Tuning a minibinder against V-type ATP synthase subunit F

The target was subunit F of a V-type ATP synthase, or possibly one domain of it, from an unclassified Candidatus Bathyarchaeota archaeon. Its binding site was a largely hydrophobic surface of strands flanked by helices and loops.

Target sequence: MLKAYVIGNKDLVLSFKLIGIPGLSVSNKEEALIALNRIIETKEAEMIFISEDLSTLIENELDAVRLKNTGFLIVEVPGRSEVKGELPSVQKLIQKILKVRV

Starting 86-residue binder: MIEFEKDGILVRLYIDDDGRIAARLEPTPENEDPELVRELSEKLRKALEILNDQIPPEHREYGLYLAALVAPGAIERFKKAKEAHN

Co-folded model of the target and the binder:
């Protein structure tokens, strides 16, 4: 069965959990790599949301996953909200999408 | 509804009458390959089913915005997979 997971800080993971997407709360590069490798090895998810700041920290490892595993969708979540416990601003998400389309 | 263009493909993301996240893809003059668009539509639909299965109906509006994050990458990855297969 296909599943989605989120890797991020506590606030992001809570926000996704509130809408039904489970996650792994991590606070540094090493924890992020452990979480990513666990999901890859067990194939628990086929859609992985990861915060942009963590994506930057483990960019090389993510690129390797993208090259080796075409069945995994790695989706970067843009910038954190200043408002605690909430998903990123809807308008900012739309603006990032529109900038990519060209 | 959220509309945008990715790699010459017009993407429309919306909540259908059953409250599920849905997508419709159309070609543009920059990418006039209707068969590719049809294949990408099916692949994106399957990816969005993950969100529809996990996100309860009362949160599907936020799910729509997550779909807008998913769709560009899914389109790119599905195009790469198709090119590698061919």
């Amino acid at each position: 069965m296909l599943k989605a997971y989120v890797i991020g800080n506590k606030d992001l993971v809570l926000s996704f959990k509130l809408i039904g997407i489970p996650g792994l709360s991590v606070s540094n590069k090493e924890e992020a790599l452990i979480a990513l490798n666990r999901i890859i090895e067990t194939k628990e998810a086929e859609m992985i949301f990861i915060s942009e700041d963590l994506s930057t920290l483990i960019e090389n490892e993510l690129d390797a996953v993208r090259l080796k595993n075409t069945g995994f969708l790695i989706v970067e979540v843009p910038g954190r909200s200043e408002v605690k416990g909430e998903l990123p601003s809807v308008q900012k998400l739309i603006q990032k999408i529109l900038k990519v389309r060209v | 509804m959220i509309e945008f263009e990715k790699d010459g493909i017009l993407v429309r993301l919306y909540i259908d009458d059953d409250g599920r996240i849905a997508a419709r893809l159309e070609p543009t003059p920059e990418n006039e390959d209707p068969e590719l668009v049809r294949e990408l539509s099916e692949k994106l639909r399957k990816a969005l089913e993950i969100l529809n299965d996990q996100i309860p109906p009362e949160h599907r509006e936020y799910g729509l915005y997550l779909a807008a994050l998913v769709a560009p990458g899914a389109i790119e990855r599905f195009k790469k997979a198709k090119e590698a297969h061919n």

The binder met this site with two helices and the loop between them, resting on target residues such as I19, M47, F49 and V75. All structures and outcomes here were computed, with no assay behind them. Each step made replacements in the binder and was compared with the current lead, the best design up to that point.

The first step combined I55P and Y62V, which strongly disfavored predicted binding. The binder's loop residue I55 had rested on target I21, and its second-helix Y62 on target L87. The variant could not be placed reliably, so neither the new contacts nor each replacement's share could be judged.

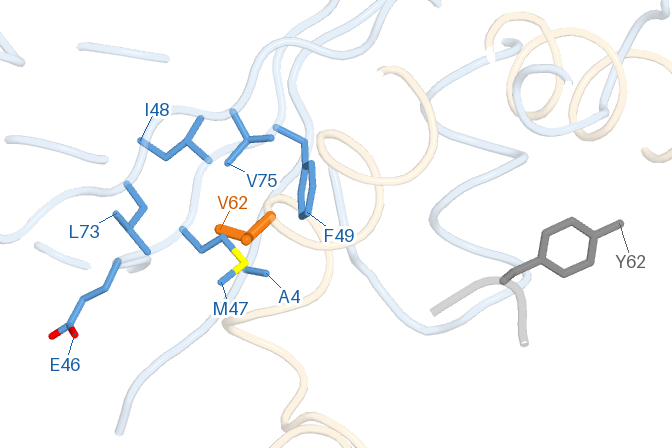
Y62V laid onto the earlier pose near target M47, F49 and V75, with the old side chain gray, the new one orange and target residues blue. Dashes in these pictures mark polar contacts in a single prediction; only those that persist from model to model count as bonds in the text.

For I55W alone, the predicted verdict was also very unfavorable. Again no dependable pose emerged. Tryptophan is hydrophobic but much larger than isoleucine, so the space beside target I21 may have required a particular shape as well as a nonpolar group.

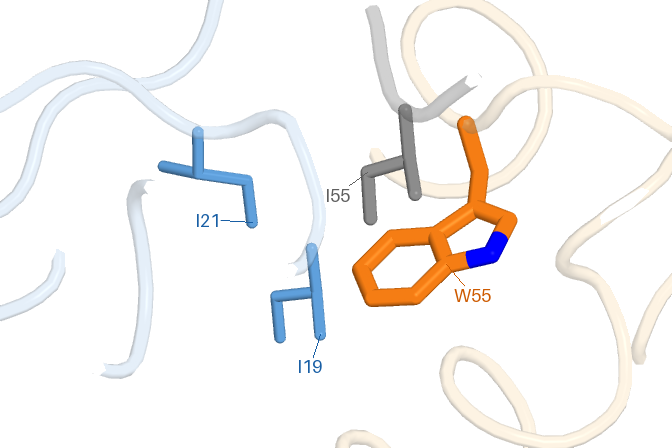
I55W with target I19 and I21.

With H59N, predicted binding went up sharply. Histidine in the binder's loop had simply leaned on target I19. Asparagine kept that contact and hydrogen-bonded to the backbone of target L18 and I19, probably anchoring the loop with its compact amide. Binder I55 also reached target I19, and binder R77 bonded to the backbone of target R66. This became the current lead.

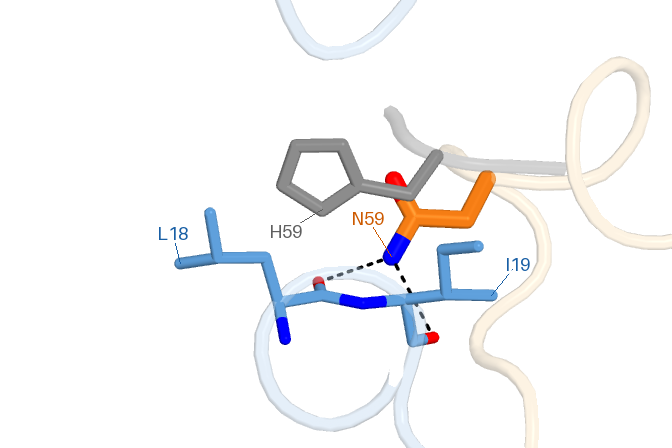
H59N with target L18 and I19.

The R77F variant was predicted to bind worse. Despite lying near the like charge of target R66, this second-helix arginine had hydrogen-bonded to the backbone of target R66, N69, T70 and F72. Phenylalanine lay against target T70 and L73, but its ring could donate no such bonds, a likely reason for the loss.

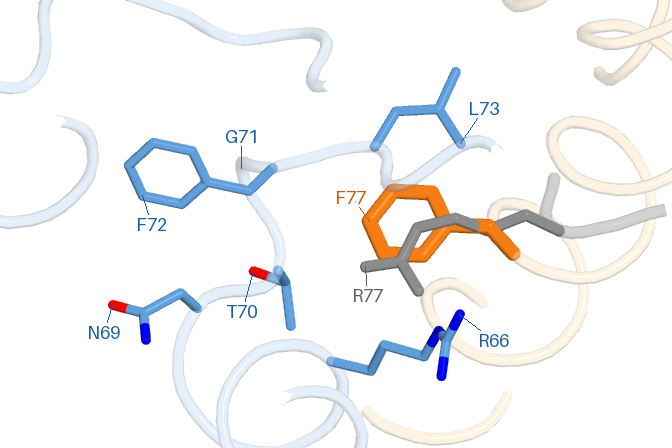
R77F with target R66, N69, T70 and F72.

G73Q, in the same helix, favored modelled binding. Glycine had made no lasting contact, whereas glutamine lay against target V75 and E76 and hydrogen-bonded to the E76 backbone. It apparently filled an unused space with an amide suited to a strand edge, and the variant became the current lead.

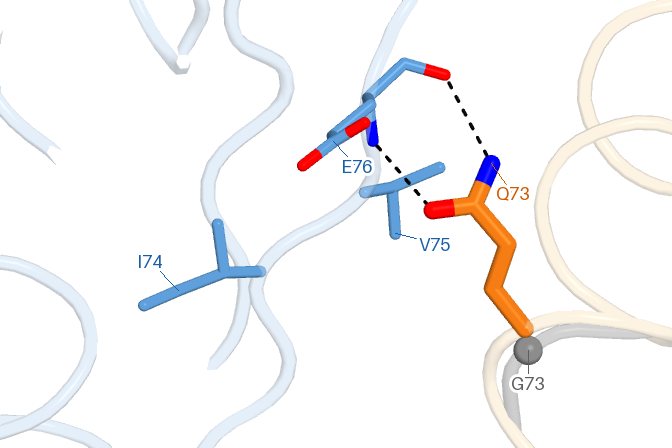
G73Q with target I74, V75 and E76.

For K46R, the computed verdict was neutral. Neither lysine nor arginine at this first-helix position touched the target consistently, and the positive charge was unchanged. Lysine stayed.

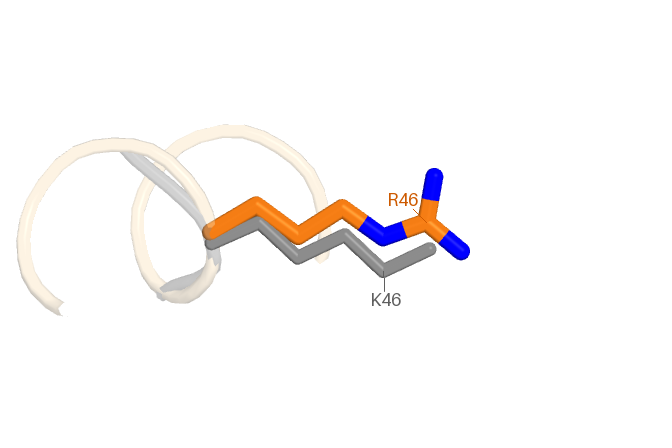
K46R, with no target residue near enough to draw.

When P56Q and R77E were made together, predicted binding went down. Loop position 56 only grazed the target with either residue. Glutamate at 77 formed a salt bridge with target R66 and still touched target L73, but binder N59 lost its bond to target I19, and binder L69 left target P78. An attractive charge pair did not guarantee a better interface, though the cost could not be assigned to either replacement.

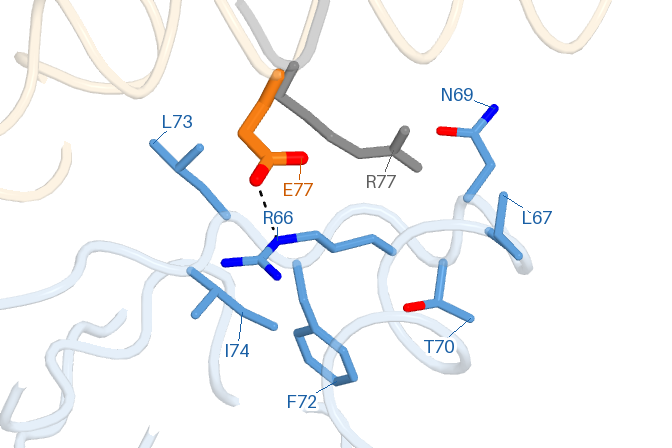
R77E with target R66 and L73.

R77F, now in the lead carrying Q73, was again expected to bind worse. Arginine had lain against target R66 and L73, while phenylalanine kept only L73. The arginine showed no steady hydrogen bond in this lead, so its long, flexible shape may have mattered too.

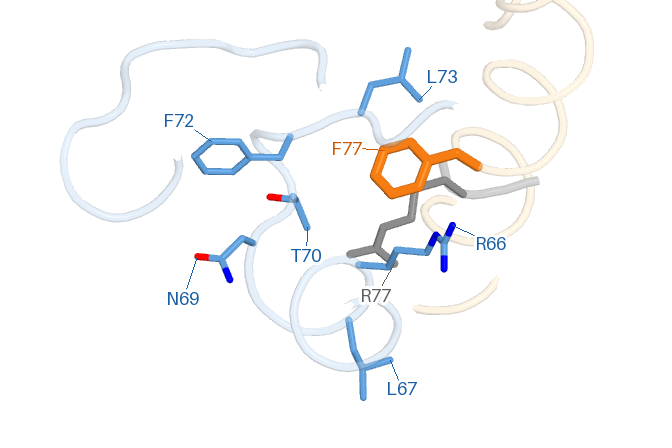
R77F with target R66, T70 and L73.

Q54R, in the first helix, disfavored predicted binding. Glutamine had nestled against target L2 and A4 and hydrogen-bonded to the backbone of target K3 and A4. Arginine lost those contacts and brought a positive charge close to target K3, plausibly adding repulsion to the loss of an anchor.

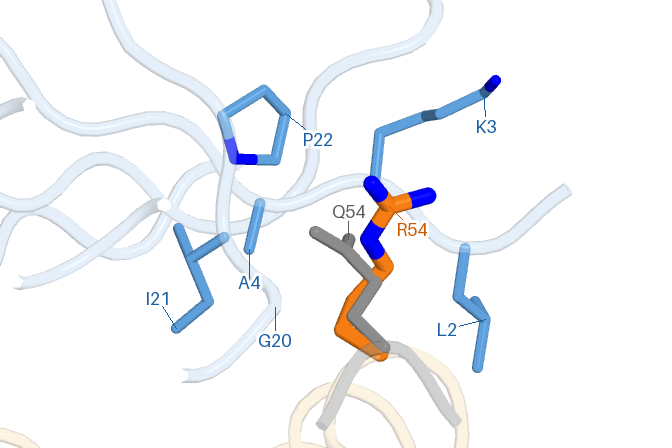
Q54R with target L2, K3 and A4.

The modelled verdict on V70L was neutral. This second-helix valine had sat on target M47, F49 and V75. Leucine kept two of these but traded F49 for target L73, suggesting that the hydrophobic patch accepted either side chain. Valine was retained.

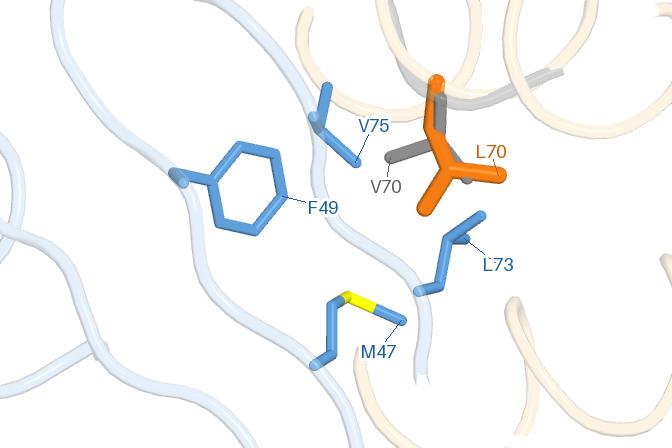
V70L with target M47, F49, L73 and V75.

With Q54A, computed binding fell. Alanine merely brushed target G20 and I21, and the backbone bonds to target K3 and A4 were gone. Since alanine is uncharged, the two replacements at 54 together pointed to the loss of glutamine's bonds and packing as the shared problem.

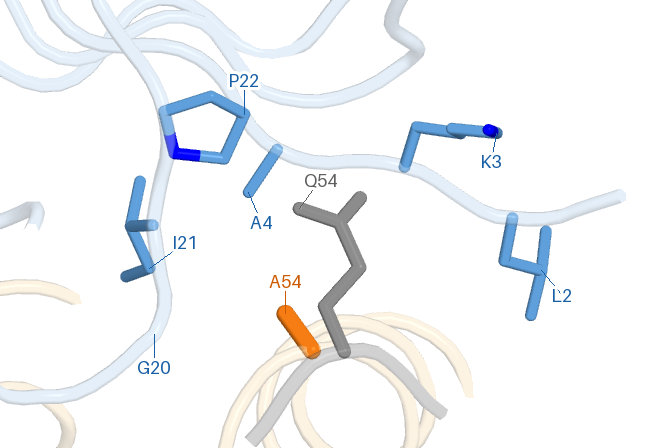
Q54A with target K3, A4, G20 and I21.

The variant with Y65I and A81V, both in the second helix, was predicted to bind better. Tyrosine had touched target P88 and L93 and hydrogen-bonded to target K96. Isoleucine gave up that bond and settled against L93, K96 and I97 on the target helix. Valine at 81 reached target T70, where alanine had made no regular contact. Either change in nonpolar packing could have helped, and both entered the current lead.

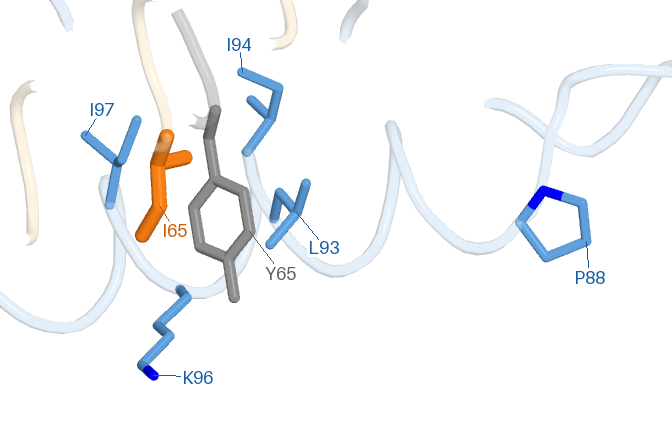
Y65I with target P88, L93, K96 and I97.

V70A with R77F disfavored modelled binding. Alanine kept target V75 but no longer reached target M47 or F49. Phenylalanine touched target R66, T70 and L73 without arginine's backbone bond to R66. R77F had already been costly alone, so the effect of V70A remained uncertain.

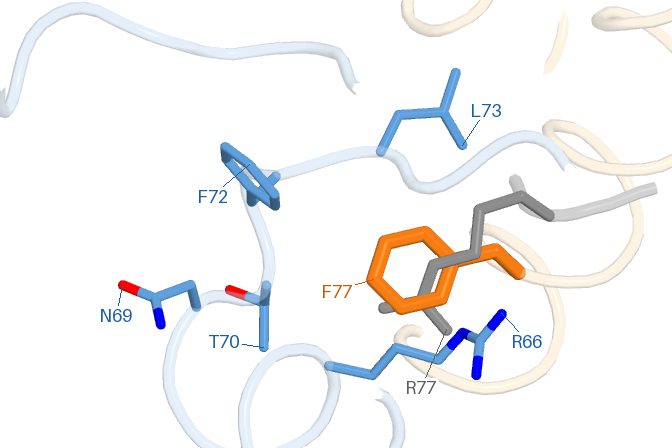
R77F with target R66, T70 and L73.

For L64V with N86Q, the predicted verdict was neutral. Neither the second-helix position nor the binder's last residue engaged the target before or after these conservative replacements, and the lead stood.

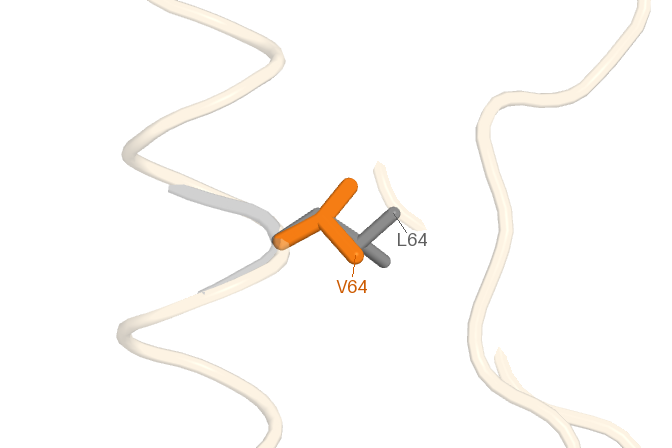
L64V, with no target residue near enough to draw.

With I65M and L69S, expected binding went down. Methionine kept target L93 and K96 but exchanged target I97 for P88. Leucine at 69 had bridged target F49, V75, V77 and I94, whereas the small, polar serine touched only target S89. The binder shifted, and its Q54 lost the bond to target K3. Removing a central hydrophobic residue was a plausible cause, but it was not tested alone.

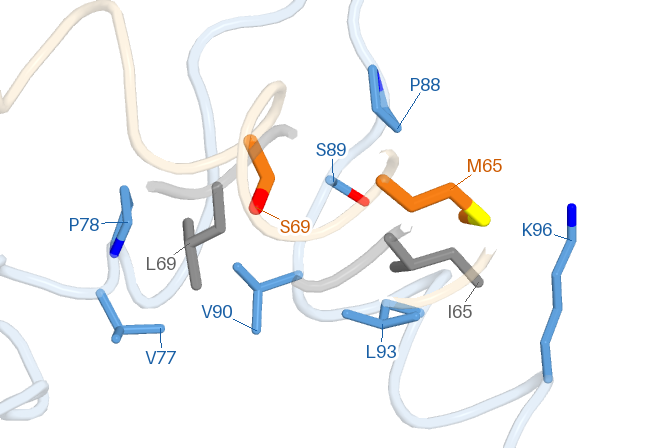
L69S and I65M with target V77, P88, S89, L93 and K96.

The variant with I65K and V70A was predicted to bind far worse. Lysine left target L93, K96 and I97 and only skimmed target V90, while alanine again lost target M47 and F49. Binder N59 also lost its bond to target L18. A new salt bridge from binder R77 to target D63 evidently did not make up for thinning two hydrophobic patches at once.

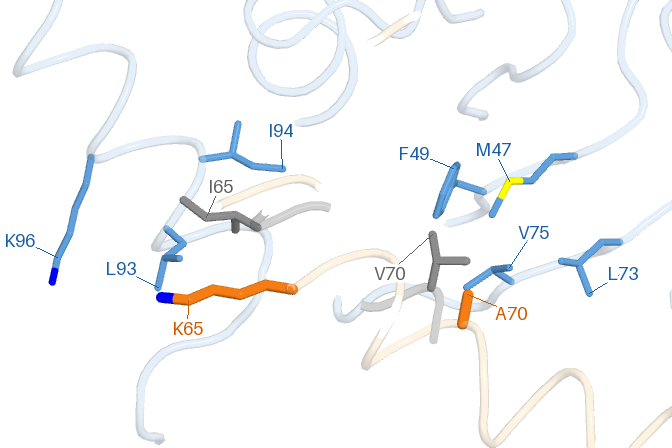
V70A and I65K with target M47, F49, V75, L93 and K96.

R77F alone, in the lead carrying I65 and V81, disfavored predicted binding once more. The ring kept contact with target R66 and L73 and added target T70, but the backbone bond to R66 disappeared. Extra packing did not appear to substitute for arginine's reach and polar tip.

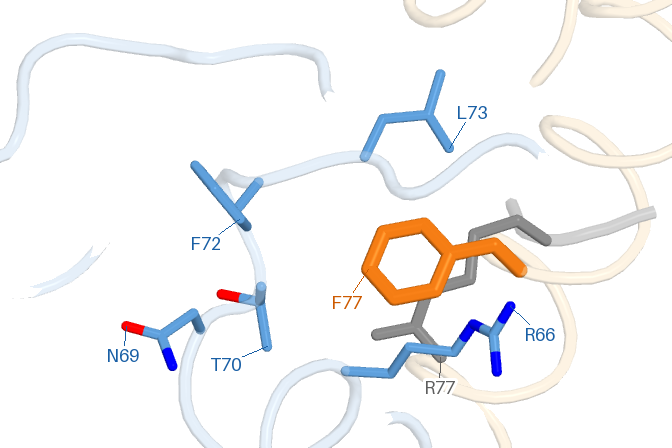
R77F with target R66, T70 and L73.

For F78D, the computed verdict was strongly unfavorable. Neither residue had a stable contact with the target, yet the pose moved and neighboring binder R77 lost its hold on target R66 and L73. Contacts at 78 could not explain this. Phenylalanine may have supported the binder's own fold, which a charged aspartate would do poorly.

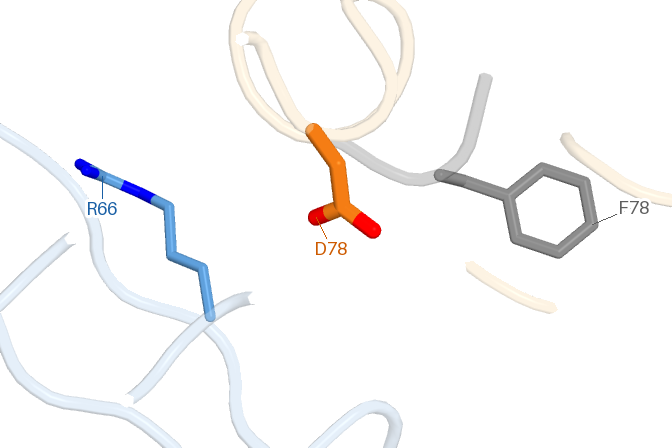
F78D with target R66, the old binder laid onto the new pose.

The best design overall carried H59N, G73Q, Y65I and A81V. It had a confidently modelled interface and was predicted to bind far better than the start.

Final binder: MIEFEKDGILVRLYIDDDGRIAARLEPTPENEDPELVRELSEKLRKALEILNDQIPPENREYGLILAALVAPQAIERFKKVKEAHN

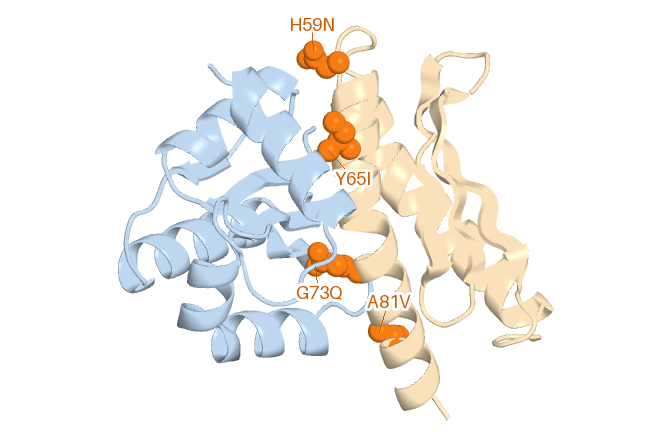
The final complex, with the target pale blue, the binder pale orange and side chains that differ from the start as orange spheres.

For this target, the predictions favored a hydrophobic center edged by side chains that hydrogen-bond to the target's backbone. At the center, binder L69 and a valine or leucine at 70 covered the strands around target F49 and V75. Binder I55 fitted against target I19 and I21, and I65 against target L93 and I97, although the gain with I65 was inseparable from V81. At the edges, the favored residues were glutamine at 54 for target K3 and A4, asparagine at 59 for target L18 and I19, glutamine at 73 for target E76, and arginine at 77 for target R66.

The predictions argued against tryptophan at 55, arginine or alanine at 54, phenylalanine at 77 and aspartate at 78, even though that last position made no steady target contact. Combinations that shrank the central side chains or made them polar also fared poorly, while conservative replacements away from the interface offered no predicted gain.